# Reading the interface between a nanobody and an immunity protein

The target is the Immunity protein 63 domain-containing protein, modelled with this sequence: MNVQEETFRGFANPVDPSPAELRSWAYQPDSVPLTSMPQDWDLLVAGDHLVATLFELAMDPACPARRFALHCLYIYAADGIRTNFRAHPKRRFRKLVEQAERVGDELMRNWAHNSRVLLARPDLFVYRDWCEGGLVRENRRL

The starting binder is a nanobody, numbered sequentially rather than by an antibody scheme: EVQLVESGGGLVQAGGSLRLSCVASGIELELYVMAWYRQPPGNERDWVATIKLDVTFYADSVKGRFTVSRDNAKNTLYLQMNSLEPEDTATYYCWDQNRRIWGQGTLVTVSS

Folding the sequences together gives this model.
Amino acid sequence: MNVQEETFRGFANPVDPSPAELRSWAYQPDSVPLTSMPQDWDLLVAGDHLVATLFELAMDPACPARRFALHCLYIYAADGIRTNFRAHPKRRFRKLVEQAERVGDELMRNWAHNSRVLLARPDLFVYRDWCEGGLVRENRRL
Amino acid sequence: EVQLVESGGGLVQAGGSLRLSCVASGIELELYVMAWYRQPPGNERDWVATIKLDVTFYADSVKGRFTVSRDNAKNTLYLQMNSLEPEDTATYYCWDQNRRIWGQGTLVTVSS
């Protein structure tokens, strides 16, 4: 029985990328476009294993895949809120929010603001609306 | 402590079906990216299937034959394996992708 490792343009297994693989892709995303990644790859990437890398990428205005990394940070926040922080420590999430407030640009400060609104009002959480830009049930202005 | 315990392996004839289970303790499976891997005799572990929320992903070699699913009330991950072939013979492992924890494995043997 032959087992052939499928290398997907720098990913040994694209459904479980390493931090280094994700960073390398993020600065050259045209070499492996998002349309060639598994459907809902953002859901797979947005996890505690990769959140530090995602934050680094989202904080860099020069990162070509910055918007993807930011989208994954919205998913990361969603997993915290919907699980009452059993999936991720609340302290870790708050530290990222505080860092974005302190040294982030407008895009990252907006993510931090939206995250604080949801922390105060988790009852407004609607997964799809939130993950597509921090929108909540009754207020699309977030 | 997080533990993942697989069961349901055994000997089955080619063309048959098996359903594997992975019971989790110490975590809520619904919250995480969960996967099945398999290790054929004398080979490395190969990815089989992944699930997060309601979204599933499959290796090409098992698409249309295998289905990964989850019962949140029982905190159990499943792998339904249909149309089994001898090349499906392997030890099957449950994987918590977020915490990077393996189960102990369950052996599946498919005879011709």

All structures and effects described here are a model's predictions, plausible but untested by experiment.

## CDR2 and the surface around target Leu44

True or false: Thr50Met + Val55Ala weakens the nanobody's hold on the target? True, predicted binding is weaker, and the starting design remains the running best. In the binder's CDR2 loop, Thr50 only grazes target Val15 and Leu44, and Val55 brushes target Asp40 and Leu43. The variant cannot be placed reliably on the target. Methionine may crowd the site or alanine may leave a gap, but their effects cannot be separated.

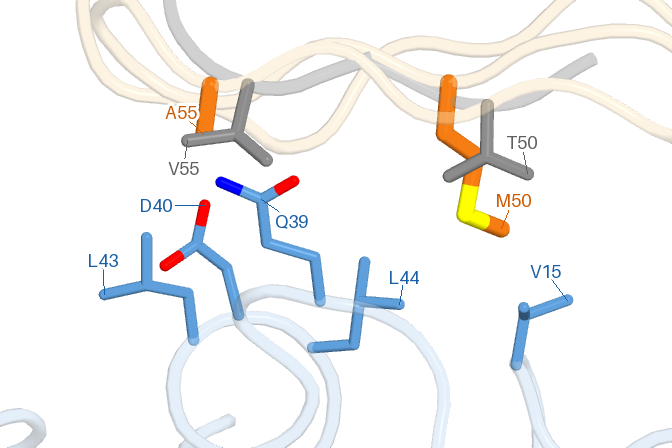
Thr50Met + Val55Ala, with old side chains in gray, new ones in orange, and target residues including Val15, Asp40, Leu43 and Leu44 in blue. Each close-up shows one of several predicted models, with close polar atoms joined by dashes; the text counts only contacts that most of the models share.

If the Lys52Asn variant were built, would it beat the running best? Probably not; it is predicted to fall short. Binder Lys52 forms a salt bridge with target Asp79, hydrogen-bonds to the backbone of target Leu43 and Ala46, and rests against that leucine. With asparagine, no dependable binding arrangement emerges, perhaps because a shorter, neutral side chain cannot span these partners or answer the aspartate's charge.

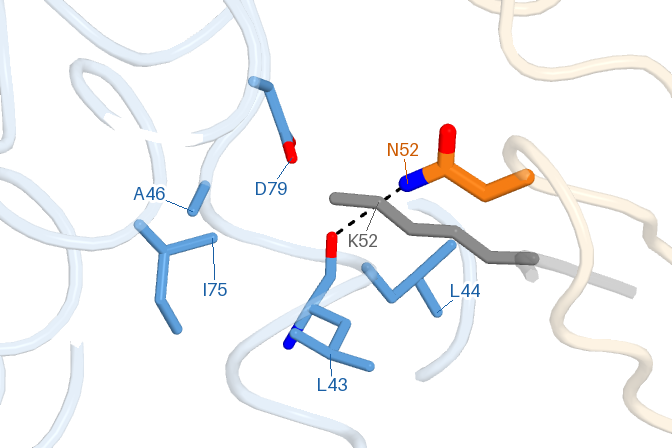
Lys52Asn beside target Leu43, Ala46 and Asp79.

Can you tell me whether Phe57Ser affects binding? It seems to: modelled binding weakens. The ring of binder Phe57, also in CDR2, lies against target Asp40 and Leu44, whereas the serine variant has no clear position on the target. A small polar group probably cannot cover the surface that the ring did.

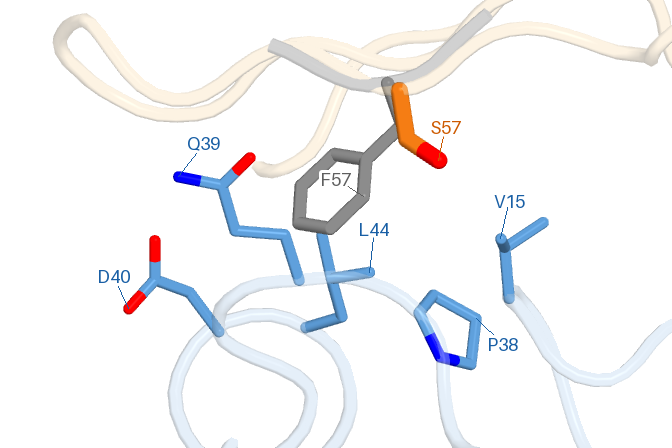
Phe57Ser near target Gln39, Asp40 and Leu44.

## The loops facing target Arg86, Asp16 and Gln39

Is it true that Tyr32Ile makes a weaker binder? No, predicted binding barely shifts, and the starting design stays. This CDR1 position loses its hydrogen bond to the backbone of target Arg86, and isoleucine finds no lasting partner. Binder Arg99 picks up a bond to that same backbone, which may compensate, while binder Phe57 trades contact with target Asp40 for Val15.

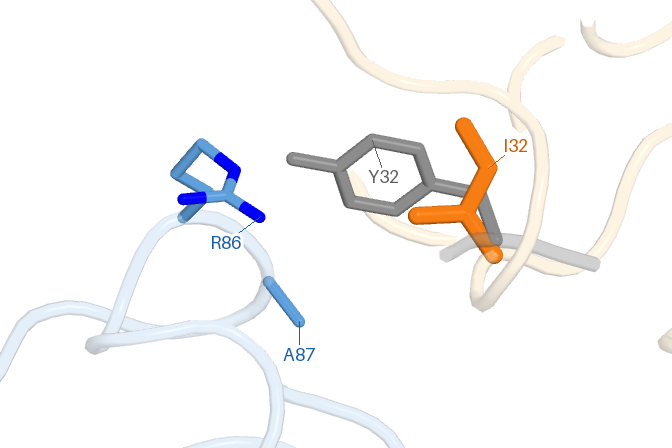
Tyr32Ile beside target Arg86 and Ala87.

Would a nanobody carrying Arg100Val outdo the running best? Probably not; it is expected to bind far more weakly. Binder Arg100, in CDR3, makes a salt bridge with target Asp16. Valine has neither the charge nor the reach for that pairing, a likely reason why the model can no longer settle on a complex.

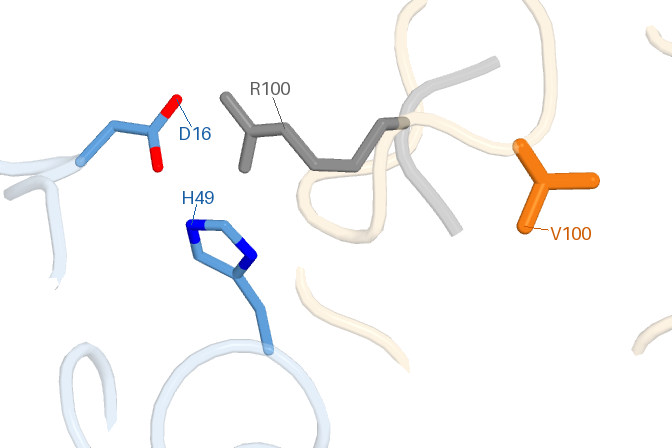
Arg100Val, laid onto the earlier design's pose, near target Asp16 and His49.

Does Leu31Pro + Phe57Trp change how the nanobody binds? It seems to: predicted binding improves, and this variant becomes the running best. In CDR1, Pro31 sits against target Thr83, Arg86 and Ala87, as leucine did. Binder Trp57 keeps the contacts with target Asp40 and Leu44, extends to Leu43 and hydrogen-bonds to the backbone of Gln39. Binder Leu53 also gains contact with target Arg82. Tryptophan's larger ring and its NH donor offer a tempting explanation, but the gain belongs to the pair.

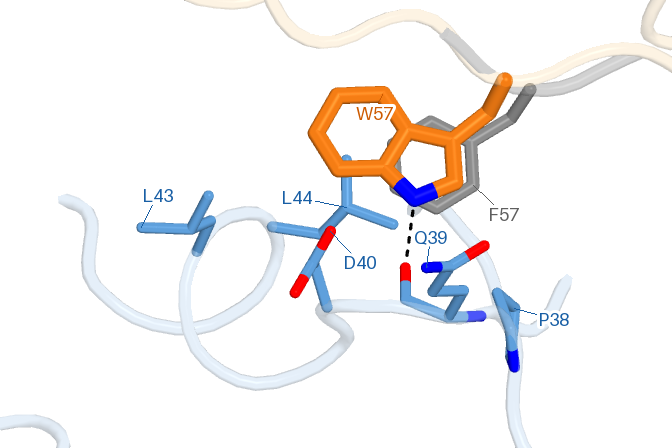
Phe57Trp among target Gln39, Asp40, Leu43 and Leu44.

True or false: Arg100Tyr loosens the complex? True, computed binding is weaker, so arginine stays. In the running best, binder Arg100 both pairs with target Asp16 and leans on target His49. Tyrosine keeps only the histidine contact, and binder Leu53 parts from target Arg82. Packing alone apparently cannot replace the salt bridge.

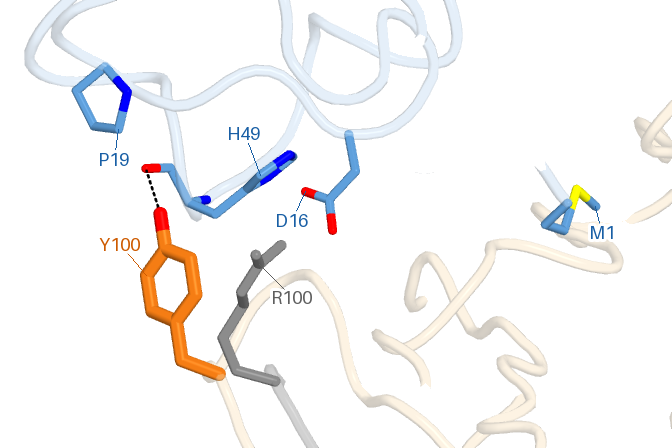
Arg100Tyr near target Asp16, Pro19 and His49.

Suppose we built Glu30Arg: would it bind better than the running best? Probably not; the two are predicted to be about even, and glutamate is kept. Binder Glu30, in CDR1, forms a salt bridge with target Arg86, while arginine makes no persistent contact. That even a charge reversal is tolerated suggests this bridge contributes little.

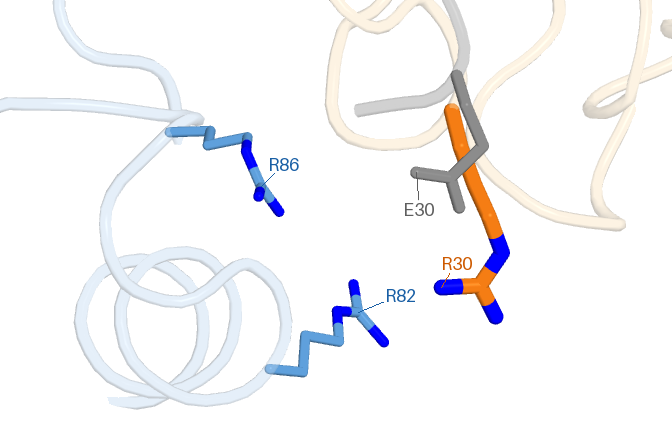
Glu30Arg near target Arg82 and Arg86.

Would you say Pro31Tyr affects binding? It appears to: modelled binding strengthens, and Tyr31 joins Trp57 in the running best. Proline touches target Thr83, Arg86 and Ala87, while tyrosine here touches just Thr83 and Arg86, so the contacts alone do not explain the gain. Perhaps tyrosine fits this surface more closely, or removing proline lets the loop relax.

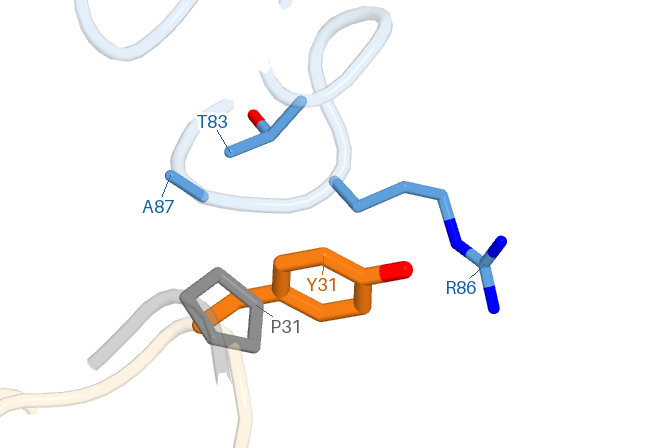
Pro31Tyr beside target Thr83, Arg86 and Ala87.

## The patches at target Leu43 and Thr83

True or false: Trp57Val makes the nanobody a weaker binder? True, according to the prediction, and tryptophan is retained. Valine only skims target Gln39 and Leu44, giving up tryptophan's hydrogen bond to the Gln39 backbone and its close fit against Asp40, Leu43 and Leu44. It is probably too short to lie across this patch.

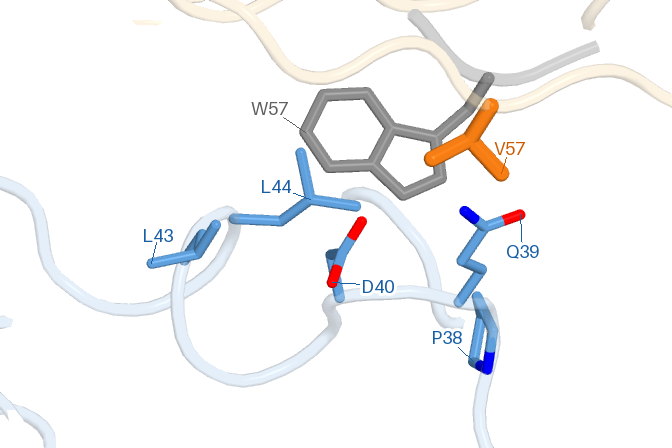
Trp57Val among target Gln39, Asp40, Leu43 and Leu44.

Assuming Tyr31Val were made, would it surpass the running best? Probably not; their predicted binding is about level, so tyrosine stays. Valine keeps the contact with target Thr83 and meets Ala87 in place of Arg86. An aromatic ring thus seems unnecessary here, as a compact nonpolar side chain serves about as well.

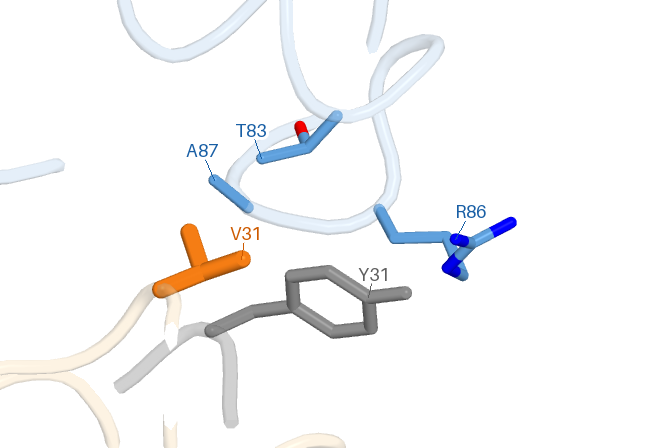
Tyr31Val beside target Thr83, Arg86 and Ala87.

Can you tell whether Tyr31Asn + Arg100Trp matters to binding? It seems to: predicted binding falls steeply. Binder Asn31 makes only glancing contact with target Thr83 and Ala87, where tyrosine lay against Thr83 and Arg86. Binder Trp100 rests on target His49 and hydrogen-bonds to it, but the salt bridge to Asp16 is gone. A renewed bridge from binder Glu30 to target Arg86 does not rescue the variant. The other substitutions at position 100 make the lost arginine a suspect, though asparagine may add to the cost.

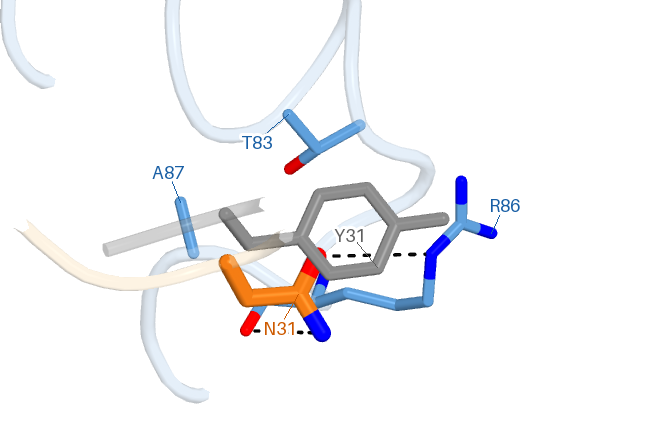
Tyr31Asn beside target Thr83, Arg86 and Ala87.

Is it true that Thr56Arg + Trp57Leu weakens binding? Yes, in the model it does, and neither substitution is kept. Binder position 56 has no regular target partner as either threonine or arginine. Leu57 holds on to target Leu44 but loses tryptophan's contacts with Gln39, Asp40 and Leu43. That loss is the likelier cause, although an indirect effect of the arginine cannot be excluded.

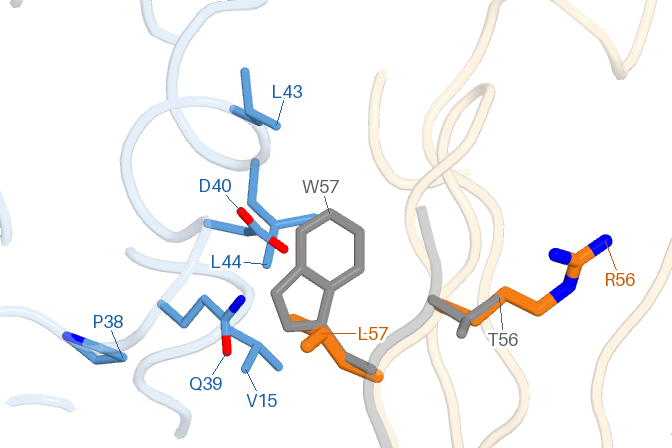
Thr56Arg + Trp57Leu near target Gln39, Asp40, Leu43 and Leu44.

## The CDR1 and CDR3 sides of the interface

If we made Tyr32His, would it beat the running best? Most likely, yes: it is predicted to bind better and is carried forward with Tyr31 and Trp57. By now binder Tyr32 only brushes target Arg86 and Ala87, and histidine makes no consistent contact at all. Elsewhere, binder Leu53 comes to rest on target Thr83. The benefit may be indirect, through the way neighboring loops settle, since histidine's own contacts do not account for it.

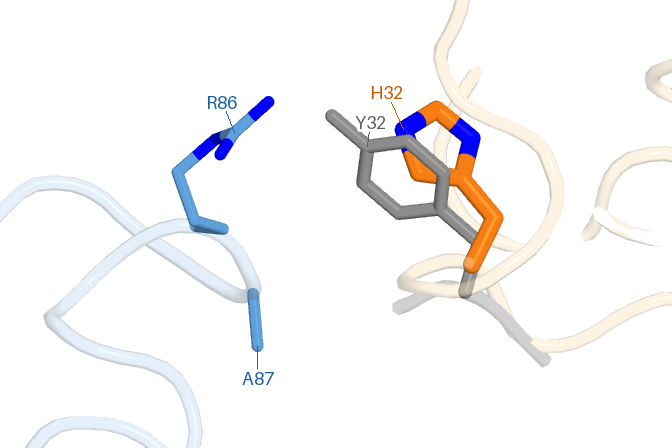
Tyr32His beside target Arg86 and Ala87.

Does Tyr31Pro + Arg99Thr have any effect on binding? Apparently so: computed binding weakens, and the running best stands. Binder Tyr31 now covers target Thr83, Arg86 and Ala87, and proline lets go of Thr83, though binder Glu30 regains its bridge to Arg86. Neither arginine nor threonine at binder position 99 engages the target steadily. The result agrees with the earlier preference for tyrosine over proline, but Thr99 could share the blame.

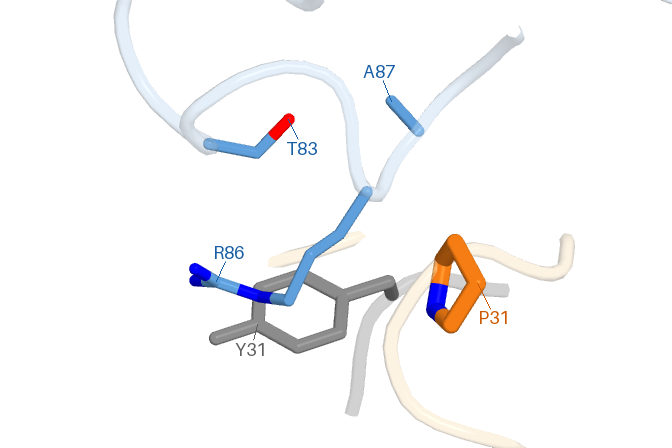
Tyr31Pro beside target Thr83, Arg86 and Ala87.

True or false: Trp95Phe gives a weaker binder? False; predicted binding hardly moves, and tryptophan stays. Binder Trp95, in CDR3, hydrogen-bonds to target Asp16, while phenylalanine has no side-chain donor and scarcely reaches it. The bond may be dispensable because binder Gln97 and Arg100 also engage that aspartate.

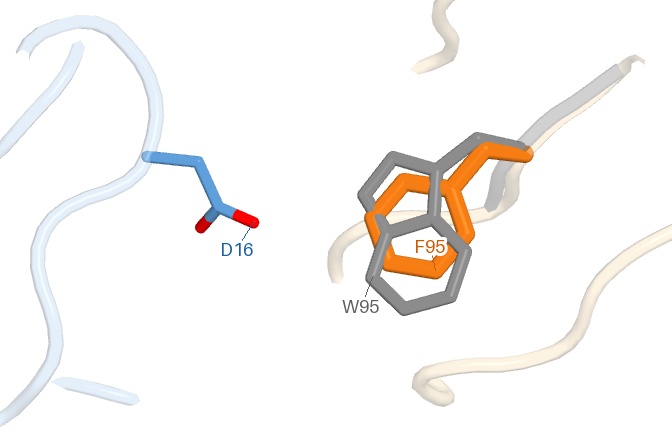
Trp95Phe beside target Asp16.

## CDR2 between target Asp79 and Gln39

Would Lys52Ser + Val55Thr, once built, bind more tightly than the running best? Probably not; the model puts it behind. Binder Thr55 lies against target Leu43 just as valine does. Binder Ser52, however, loses lysine's salt bridge to target Asp79 and its bonds to the backbone of Leu43 and Ala46. New contacts do not make up the difference: binder Leu53 meets target Asp79, and binder Asp54 forms a salt bridge with target Arg82. Given Lys52Asn, the missing lysine is the more plausible cause.

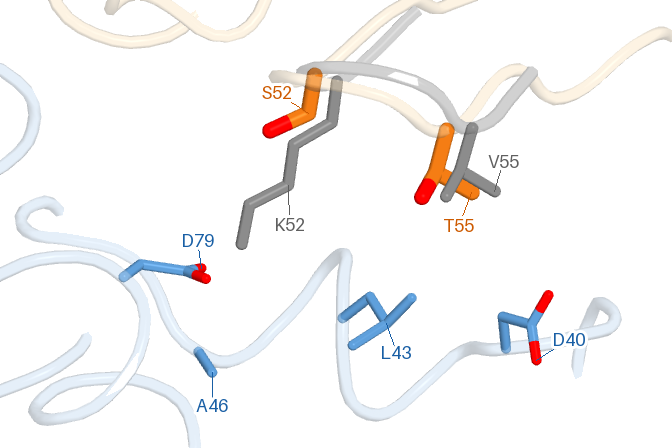
Lys52Ser + Val55Thr near target Asp40, Leu43, Ala46 and Asp79.

Can you tell me whether Trp57Tyr alters binding? It seems to: predicted binding becomes much weaker, so tryptophan remains. Tyrosine settles against target Pro38, Gln39 and Leu44, without the bond to the Gln39 backbone or the contacts with Asp40 and Leu43. Binder Leu53 also comes away from target Thr83. Ring shape and donor placement may matter more than being aromatic, though the contacts do not fully explain so large a drop.

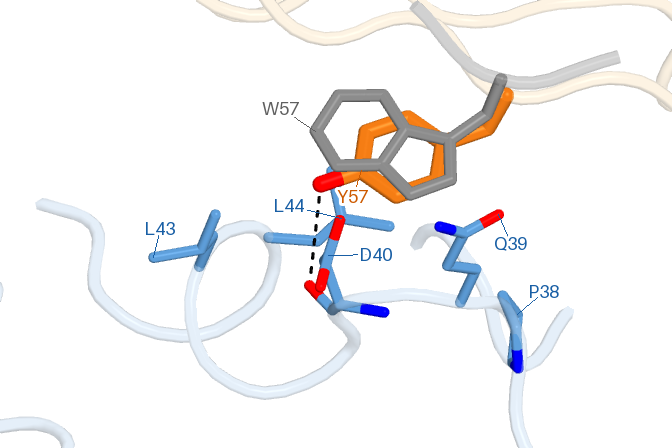
Trp57Tyr among target Pro38, Gln39, Asp40, Leu43 and Leu44.

## The whole interface

The best design overall carries Leu31Tyr + Tyr32His + Phe57Trp and is predicted to bind far better than the starting nanobody, with a confidently modelled interface.

Its sequence is: EVQLVESGGGLVQAGGSLRLSCVASGIELEYHVMAWYRQPPGNERDWVATIKLDVTWYADSVKGRFTVSRDNAKNTLYLQMNSLEPEDTATYYCWDQNRRIWGQGTLVTVSS

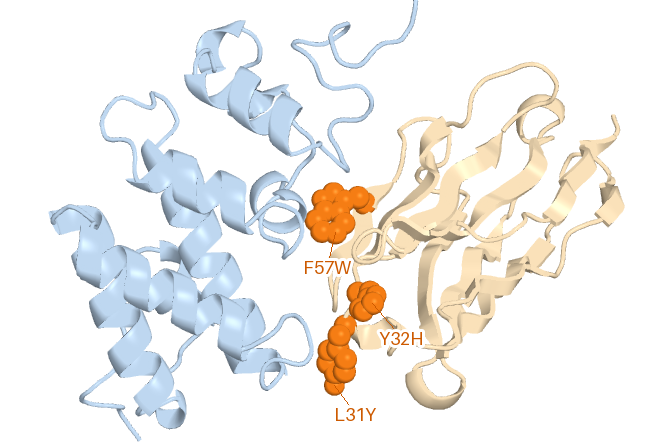
The whole final complex, with the target in pale blue, the binder in pale orange and the side chains that differ from the start as orange spheres.

So what does this target want from a binder? The predictions favor long, positively charged side chains opposite target Asp16 and Asp79. Binder Arg100 pairs with the first, and binder Lys52 pairs with the second while bonding to nearby target backbone. At binder position 57 they favor tryptophan, which covers target Asp40, Leu43 and Leu44 and bonds to the backbone of Gln39.

In CDR1, tyrosine or valine at position 31 suits the surface around target Thr83, and histidine is preferred to tyrosine at 32, perhaps indirectly. Binder Glu28, Tyr37, Trp47, Leu53 and Gln97 also touch the target, but no variant tests their importance. Not every polar contact is essential, as binder Glu30 and Trp95 each accept a substitution with little predicted effect.

The predictions argue against removing the charge at binder position 52 or 100, returning to proline at 31, or replacing Trp57 with a smaller side chain, even an aromatic one such as tyrosine.